# Tuning a nanobody against a GreA/GreB C-terminal domain protein

Target sequence: MKKPKLIISHEDYDGLHSMIENEEFAPSHALLIDELERAKTVDKVKLPSNVVRMNSTVTFTMLSTQKTFALKLVYPKDTKETGTLSILTPVGSALIGLSIGQEIEWPLGNSKTTIVHIDSIEYSE

Starting nanobody (VHH) sequence: QLQLVESGGGLVQAGGSMRLSCAASRNDLIYSMGWHRQAPGKQRELVAKIVGSSTSYADSVKGRFTISRDNTKNTVYLQMNSLKVEDTAVYYCAAILAFYPDPYWGQGTQVTVSS

This is the structural model for those sequences.
């Protein structure tokens, strides 16, 4: 299932765009660049509370392994040893803009796919 | 910790073929695997990569090189056909993990193509 058009706050759009212009590294930039080029920006008050955004804590499950993760989606400068997930990682770039209950196909190293399921999202502010 | 071990390099005559292998110590959380190469005095360049079932290649090797993988062995291969002297380089296996932005690298294997 293809990821829908990204709907994102003006603030997060500007932050991601600035980050990409200042970061020279990683194949994951290509996916994020494509998402941003097609994105629709909205005022943050109009962004539904059940949508993954920057600085939200996302609980998600990889169904093939049944492993569950709870990580805060952050810009690279805010990465910590535990508890955070950089937007520049393959998982981080895939999660932004997804909603609670949404599933997305994820490639495995064995040419098959798994499903990543969004269990919950927490965002303060 | 992930370890990548390359093998299969060596000396080959121009026009010949060679197969490189890269074994990963673990398969969990690998997003992509691929091959880069570095010729003397040049920067490391992407040769081929595989993400899920999708493959991509540098223009200089399209039609000559094929990346594939054996999921039962956590191993990725690079089949190199119609080799040219300019393919001479150290070939590095690379893996990108799902939760890390930076690639993990193998130690490299030398490929030398003689005319």
């Amino acid at each position: 299932m293809k990821k829908p058009k990204l709907i994102i706050s003006h603030e997060d759009y500007d932050g991601l765009h600035s980050m990409i212009e200042n970061e020279e590294f990683a194949p994951s930039h290509a996916l994020l660049i494509d998402e941003l080029e097609r994105a629709k920006t909205v005022d943050k008050v109009k962004l539904p509370s059940n949508v993954v955004r920057m600085n939200s804590t996302v609980t998600f499950t990889m169904l093939s392994t049944q492993k569950t993760f709870a990580l805060k989606l952050v810009y690279p400068k805010d990465t910590k040893e535990t508890g955070t997930l950089s937007i520049l990682t393959p998982v981080g770039s895939a999660l932004i803009g997804l909603s609670i209950g949404q599933e997305i196909e994820w490639p495995l190293g064995n040419s098959k796919t798994t499903i990543v399921h969004i269990d919950s999202i927490e965002y303060s502010e | 910790q992930l370890q990548l071990v390359e093998s299969g390099g060596g000396l080959v005559q121009a026009g010949g073929s060679m197969r490189l292998s890269c074994a990963a110590s673990r398969n969990d959380l690998i997003y992509s695997m691929g091959w880069h190469r570095q010729a003397p005095g040049k920067q490391r360049e992407l040769v081929a990569k595989i993400v899920g079932s999708s493959t991509s290649y540098a223009d200089s090797v399209k039609g000559r090189f094929t990346i594939s993988r054996d999921n039962t062995k956590n191993t990725v291969y690079l089949q190199m056909n119609s080799l040219k002297v300019e393919d001479t380089a150290v070939y590095y296996c690379a893996a990108i993990l799902a939760f890390y932005p930076d690639p993990y690298w193998g130690q490299g294997t030398q490929v030398t193509v003689s005319s």

The target is a Colwelliaceae protein containing a transcription elongation factor GreA/GreB C-terminal domain. Its site includes a hydrophobic patch formed by Phe60, Met62, Phe69, Leu71, Leu85 and Val91. Nearby lie Leu88, Thr89 and Pro90, a loop bearing Pro27, and the stretch from Trp106 to Ser111.

The starting binder covers the patch and the surface around target Pro90 with CDR3, while CDR1, CDR2 and framework residues meet the stretch beginning at target Trp106. Numbering is sequential along each chain, and all mutations are in the binder. Every structure and binding outcome here comes from computation, not measurement.

## 1. Positions 29 and 31

Problem: Valine goes in place of both Leu29 and Tyr31 in CDR1. Leu29 only grazes target Met62, while Tyr31 rests against target Pro90, Trp106 and Pro107. Does predicted affinity improve?

Solution: No, predicted affinity drops sharply, and the starting design remains the running best. The variant cannot be placed reliably on the target. Valine probably cannot replace a broad aromatic ring against prolines and tryptophan, though either mutation could contribute.

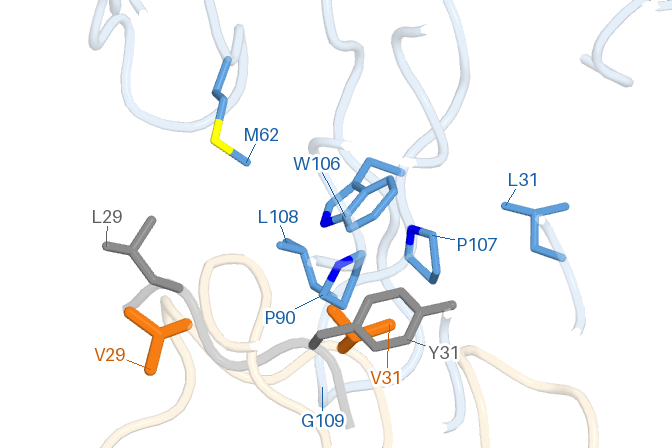
Valine in place of Leu29 and Tyr31, with old side chains gray, new ones orange, and target residues, including Met62, Pro90 and Trp106, blue. Here and below, any dashes link polar atoms that lie close in one sampled model; some don't hold up in repeat predictions, and the text doesn't count them.

## 2. Positions 97 and 99

Problem: CDR3 takes valine in place of Leu97, which brushes target Pro90, and isoleucine in place of Phe99, which contacts the whole hydrophobic patch. Is this variant predicted to bind more strongly than the running best?

Solution: No, it is predicted to be much weaker and is dropped. No dependable complex emerges. Both mutations preserve hydrophobicity, so shape probably matters, most plausibly that of the flat ring at 99.

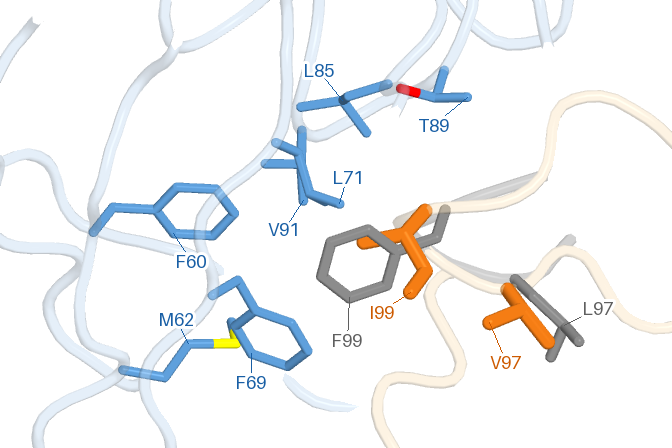
Valine in place of Leu97 and isoleucine in place of Phe99, with target Phe60, Phe69 and Val91.

## 3. Positions 96 and 100

Problem: CDR3 takes leucine in place of Ile96 and glutamate in place of Tyr100. Ile96 lies against target Pro27 and Pro90, while Tyr100 skims target Thr89 and Pro90. Does this compromise modelled binding?

Solution: It doesn't; modelled binding strengthens, and this becomes the running best. Leu96 sits against target Pro90, and Glu100 is as peripheral as the tyrosine. The contacts do not explain the gain.

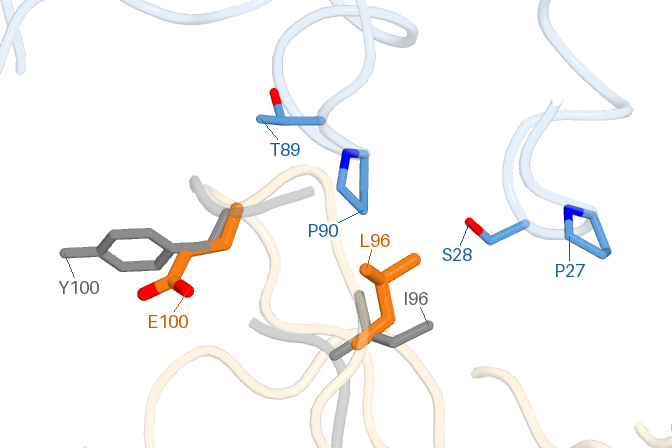
Leucine in place of Ile96 and glutamate in place of Tyr100, with target Pro27, Thr89 and Pro90.

## 4. Positions 31 and 99

Problem: Proline goes in place of Tyr31, which meets target Pro90, Trp106 and Pro107, and leucine in place of Phe99 on the hydrophobic patch. Does this strengthen the binder's predicted hold?

Solution: No, predicted binding gets far weaker, with no trustworthy placement, and neither mutation is kept. Losing two aromatic rings is a likely cause, and proline may also distort CDR1.

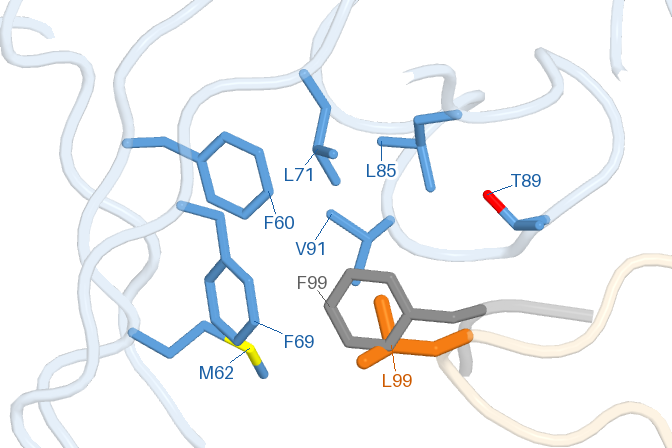
Leucine in place of Phe99, with target Phe60, Met62, Phe69 and Leu85.

## 5. Positions 98 and 100

Problem: CDR3 takes glutamate in place of Ala98 and phenylalanine in place of Glu100. Ala98 makes a backbone-to-backbone hydrogen bond with target Val91 and leans on target Trp106; Glu100 skims target Thr89 and Pro90. Might poorer binding be expected?

Solution: Yes, much poorer binding is expected, and the running best stands. No convincing bound arrangement appears. A long, charged side chain may suit alanine's nonpolar surroundings badly, but the phenylalanine could share the blame.

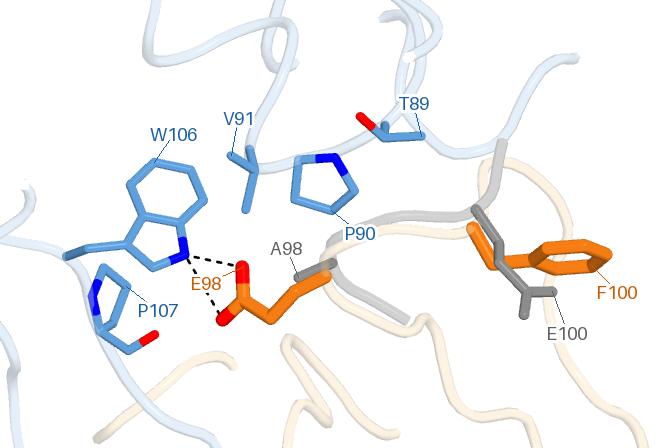
Glutamate in place of Ala98 and phenylalanine in place of Glu100, with target Pro90, Val91 and Trp106.

## 6. Positions 98 and 100

Problem: Glutamate again goes in place of Ala98, beside target Val91 and Trp106, now with serine in place of Glu100, near target Thr89 and Pro90. Does computed affinity improve on the running best?

Solution: No, computed affinity drops, and the variant is set aside. Glu98 keeps the backbone bond, lies against target Trp106 and hydrogen-bonds to it, while binder Arg69 stops packing against target Gly109. The new bond may not repay the cost of partly burying a charge. With Glu98 present, serine at 100 fares less badly than phenylalanine.

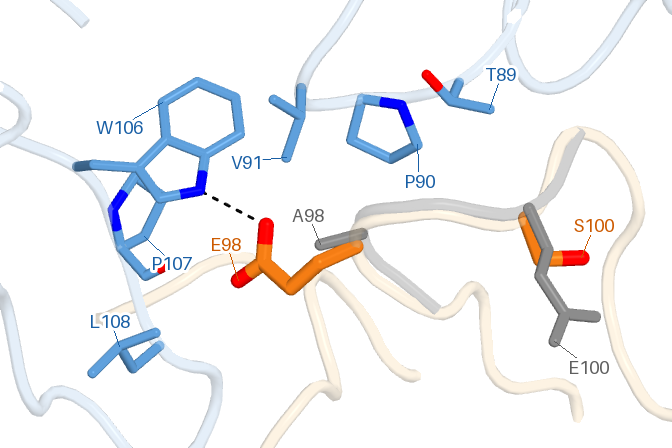
Glutamate in place of Ala98 and serine in place of Glu100, with target Thr89, Val91 and Trp106.

## 7. Positions 52 and 101

Problem: Asparagine goes in place of CDR2's Gly52, which grazes target Pro107, Leu108 and Ser111. Aspartate goes in place of CDR3's Pro101, which rests on target Leu88 and Thr89. Is this a stronger predicted binder than the running best?

Solution: No, it is predicted to be weaker and is not kept. Asn52 contacts target Pro107 and Ser111, hydrogen-bonding to the latter's backbone. Asp101 retains proline's partners and hydrogen-bonds to target Ser86. These added contacts do not explain the loss; changed loop flexibility might.

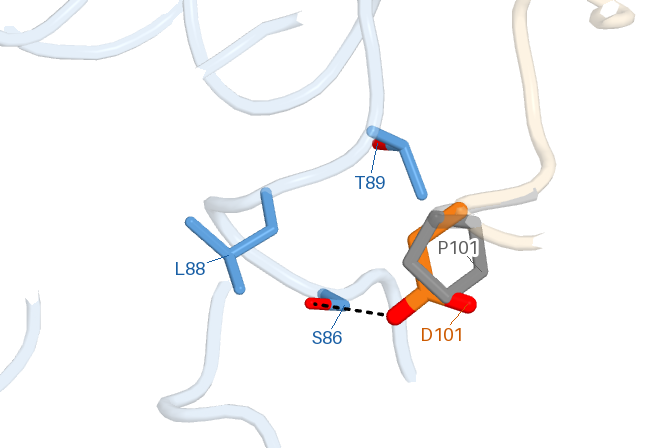
Aspartate in place of Pro101, with target Ser86, Leu88 and Thr89.

## 8. Positions 29 and 30

Problem: CDR1 takes glycine in place of Leu29 and leucine in place of Ile30. The old residues lightly touch target Met62 and Gly109, respectively. Is predicted binding compromised?

Solution: It isn't; predicted binding strengthens, and both mutations carry forward. Gly29 has no consistent target contact, Leu30 brushes target Gly109, and binder Arg69 loses its packing there. The contacts offer no explanation, though CDR1 may settle more comfortably.

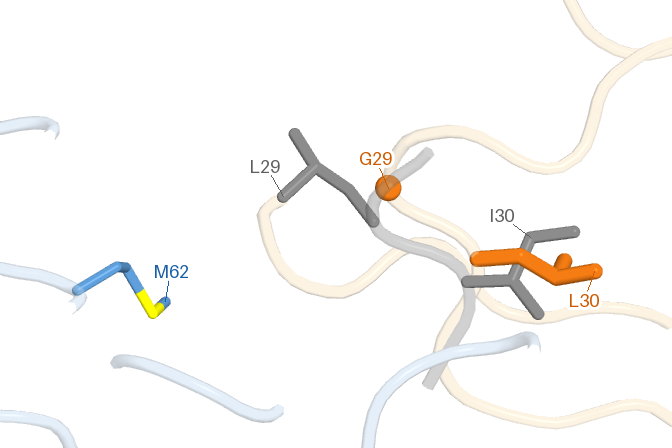
Glycine in place of Leu29 and leucine in place of Ile30, with target Met62.

## 9. Positions 49 and 99

Problem: Aspartate goes in place of CDR2's Lys49, which just reaches target Pro27, and valine in place of Phe99 on the hydrophobic patch. Does this strengthen the modelled hold?

Solution: No, modelled binding gets far weaker, and the running best stays. The binder has no reliable placement. Valine is probably too small to span the patch, although the charge reversal may also hurt.

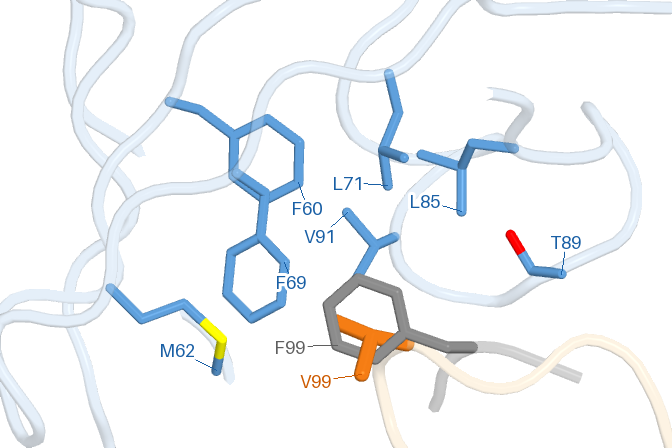
Valine in place of Phe99, with target Phe60, Phe69, Leu71 and Val91.

## 10. Positions 98 and 101

Problem: Glycine goes in place of Ala98, whose backbone bonds to target Val91, and alanine in place of Pro101, which rests on target Leu88 and Thr89. Might this variant be expected to bind more poorly?

Solution: Yes, far poorer binding is expected, and it is discarded. Its bound position is uncertain. Both mutations give the backbone more freedom, which may unsettle the loop that presents binder Phe99.

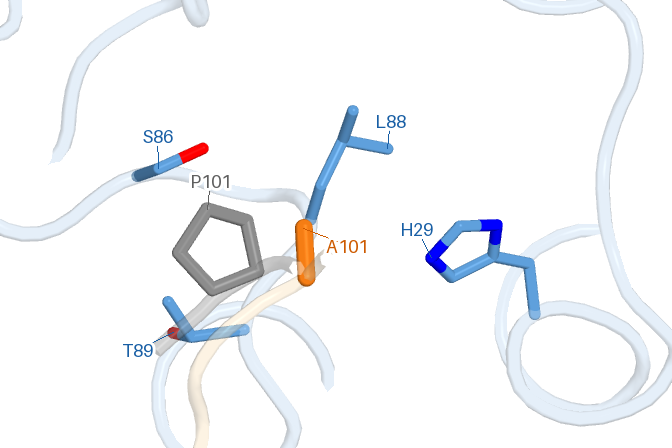
Alanine in place of Pro101, overlaid on the earlier design's pose, with target Ser86, Leu88 and Thr89.

## 11. Positions 31 and 99

Problem: Phenylalanine goes in place of Tyr31, against target Pro90, Trp106 and Pro107, and serine in place of Phe99, against the hydrophobic patch. Does predicted affinity improve?

Solution: No, predicted affinity falls steeply, no credible complex forms, and neither mutation is kept. Position 31 loses only a hydroxyl, so small, polar serine facing the nonpolar patch is the likelier cause.

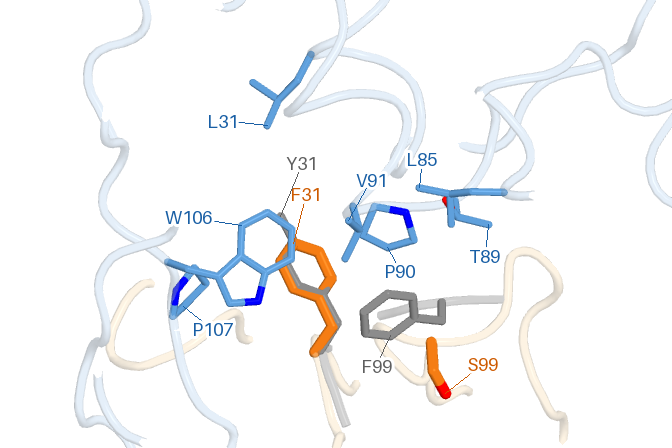
Phenylalanine in place of Tyr31 and serine in place of Phe99, overlaid on the earlier design's pose, with target Leu85, Pro90, Val91 and Trp106.

## 12. Positions 101 and 102

Problem: CDR3 takes glutamate in place of Pro101, which contacts target Leu88 and Thr89, and histidine in place of Asp102, which has no regular target partner. Is this a stronger predicted binder than the running best?

Solution: Yes, it is predicted to be stronger and becomes the running best. Glu101 lies along target Pro76, Ser86 and Leu88 and hydrogen-bonds to Ser86, while His102 grazes target Phe25. Aspartate also bonds to that serine in variant 7, so glutamate's longer reach may matter more than the bond alone. The accompanying mutations differ, however, leaving the credit uncertain.

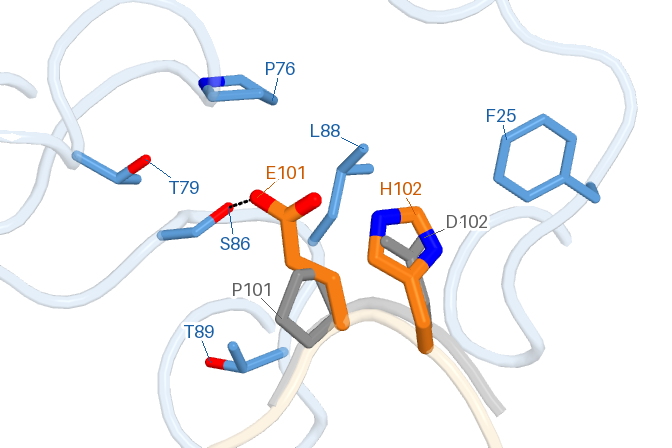
Glutamate in place of Pro101 and histidine in place of Asp102, with target Phe25, Pro76, Ser86 and Leu88.

## 13. Positions 30 and 96

Problem: Isoleucine goes in place of both Leu30 and Leu96. Leu30 skims target Leu108 and Gly109, and Leu96 now rests against both target Pro27 and Pro90. Does this compromise computed binding?

Solution: Yes, computed binding is compromised, so the leucines stay. Ile30 makes no lasting contact, and Ile96 keeps only target Pro90. Branching next to the backbone may fit less well here, although Ile96 does reach target Pro27 in the starting design.

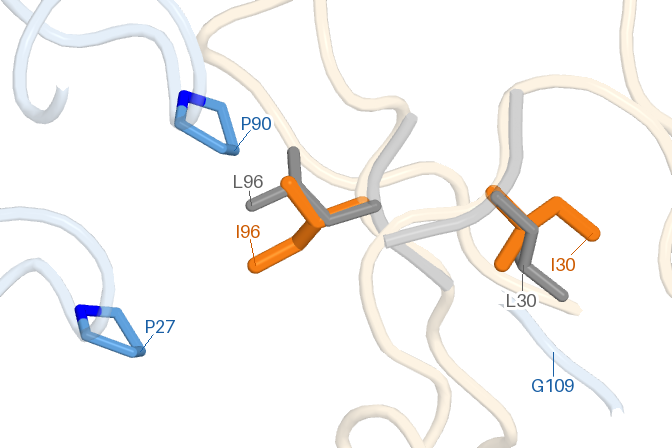
Isoleucine in place of Leu30 and Leu96, with target Pro27, Pro90 and Gly109.

## 14. Positions 31 and 98

Problem: Arginine goes in place of Tyr31, which meets target Pro90, Trp106 and Pro107, and valine in place of Ala98, the backbone partner of target Val91. Does this strengthen the predicted hold?

Solution: No, predicted binding gets much weaker, and the variant is dropped. The complex cannot be modelled with confidence. Arginine brings charge to a largely nonpolar surface, and valine may crowd the backbone bond; either could be responsible.

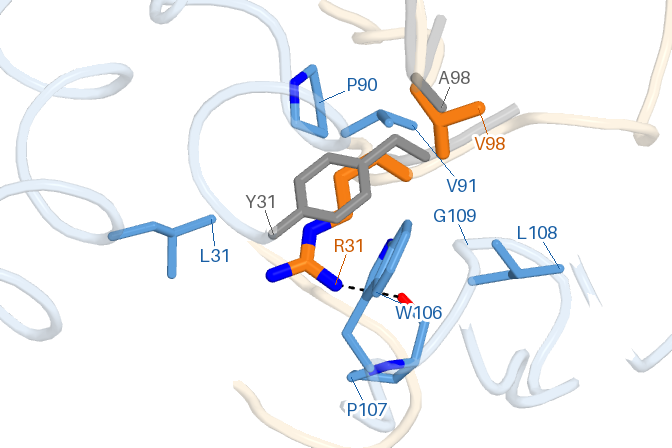
Arginine in place of Tyr31 and valine in place of Ala98, with target Pro90, Val91, Trp106 and Pro107.

## 15. Positions 30 and 96

Problem: Isoleucine goes in place of Leu30, which skims target Leu108 and Gly109, and methionine in place of Leu96, which contacts target Pro27 and Pro90. Might poorer binding be expected?

Solution: Yes, poorer binding is expected, and the running best stands. Ile30 keeps the light contacts, while Met96 holds target Pro90 but loses Pro27. Binder Ala98 and Trp105 gain packing against target Trp106 and Phe25, respectively, without rescuing the result. Leucine may fit the prolines better, but variant 13 shares Ile30, which could explain both declines.

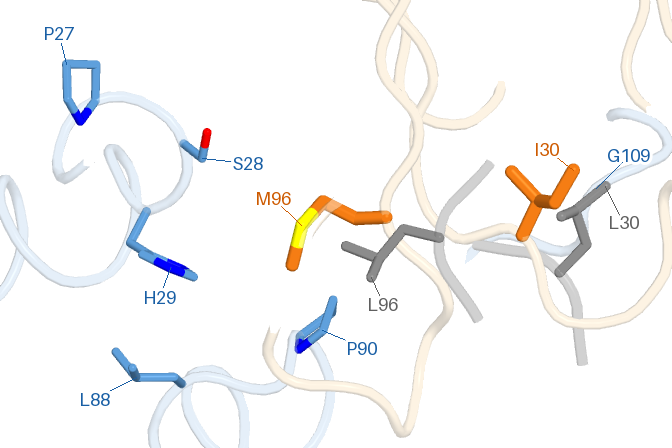
Isoleucine in place of Leu30 and methionine in place of Leu96, with target Pro27, Pro90 and Gly109.

## 16. Positions 31 and 96

Problem: Alanine goes in place of Tyr31, against target Pro90, Trp106 and Pro107, and tryptophan in place of Leu96, against target Pro27 and Pro90. Does predicted affinity improve?

Solution: No, predicted affinity drops greatly, with no dependable placement, and neither mutation is kept. Alanine probably leaves a gap, while tryptophan may be too bulky beside the prolines.

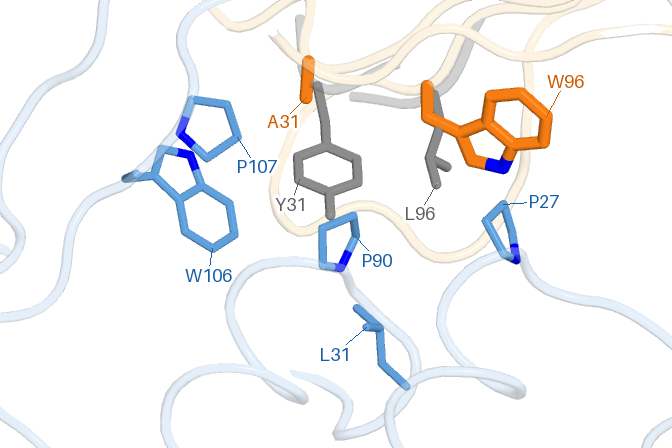
Alanine in place of Tyr31 and tryptophan in place of Leu96, overlaid on the earlier design's pose, with target Pro27, Pro90 and Trp106.

## What the predictions favor

The best design overall is variant 12, carrying Gly29, Leu30, Leu96, Glu100, Glu101 and His102. It is predicted to bind far better than the start, with a confidently modelled interface.

Final sequence: QLQLVESGGGLVQAGGSMRLSCAASRNDGLYSMGWHRQAPGKQRELVAKIVGSSTSYADSVKGRFTISRDNTKNTVYLQMNSLKVEDTAVYYCAALLAFEEHPYWGQGTQVTVSS

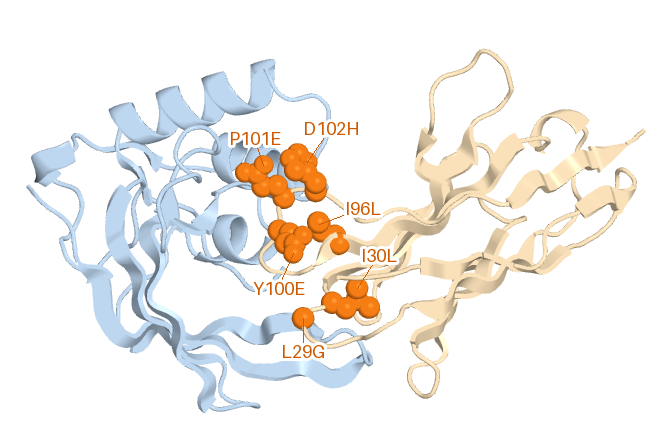
The whole final complex, with the target pale blue, the binder pale orange and side chains that differ from the start as orange spheres.

The predictions favor two aromatic anchors on the binder: Phe99 on the hydrophobic patch, and Tyr31 against target Pro90, Trp106 and Pro107. They also favor a small alanine at 98, its backbone bonded to target Val91. Every variant altering one of these fares worse, though mutations always come in pairs, so individual roles remain inferences.

Around this core, the favored binder places leucine at 96 against target Pro27 and Pro90, and glutamate at 101 along target Pro76, Ser86 and Leu88. Binder Val51 rests on target Pro107, while framework Arg69 and Asn71 supply hydrogen bonds to the target's Gly109 to Ser111 loop; these three are untested. Binder positions 29, 30, 100 and 102 make little contact, yet appear to leave room for tuning.

The predictions argue against nonaromatic residues at 31 or 99, against glycine or larger side chains at 98, and against assuming that an extra hydrogen bond means tighter binding.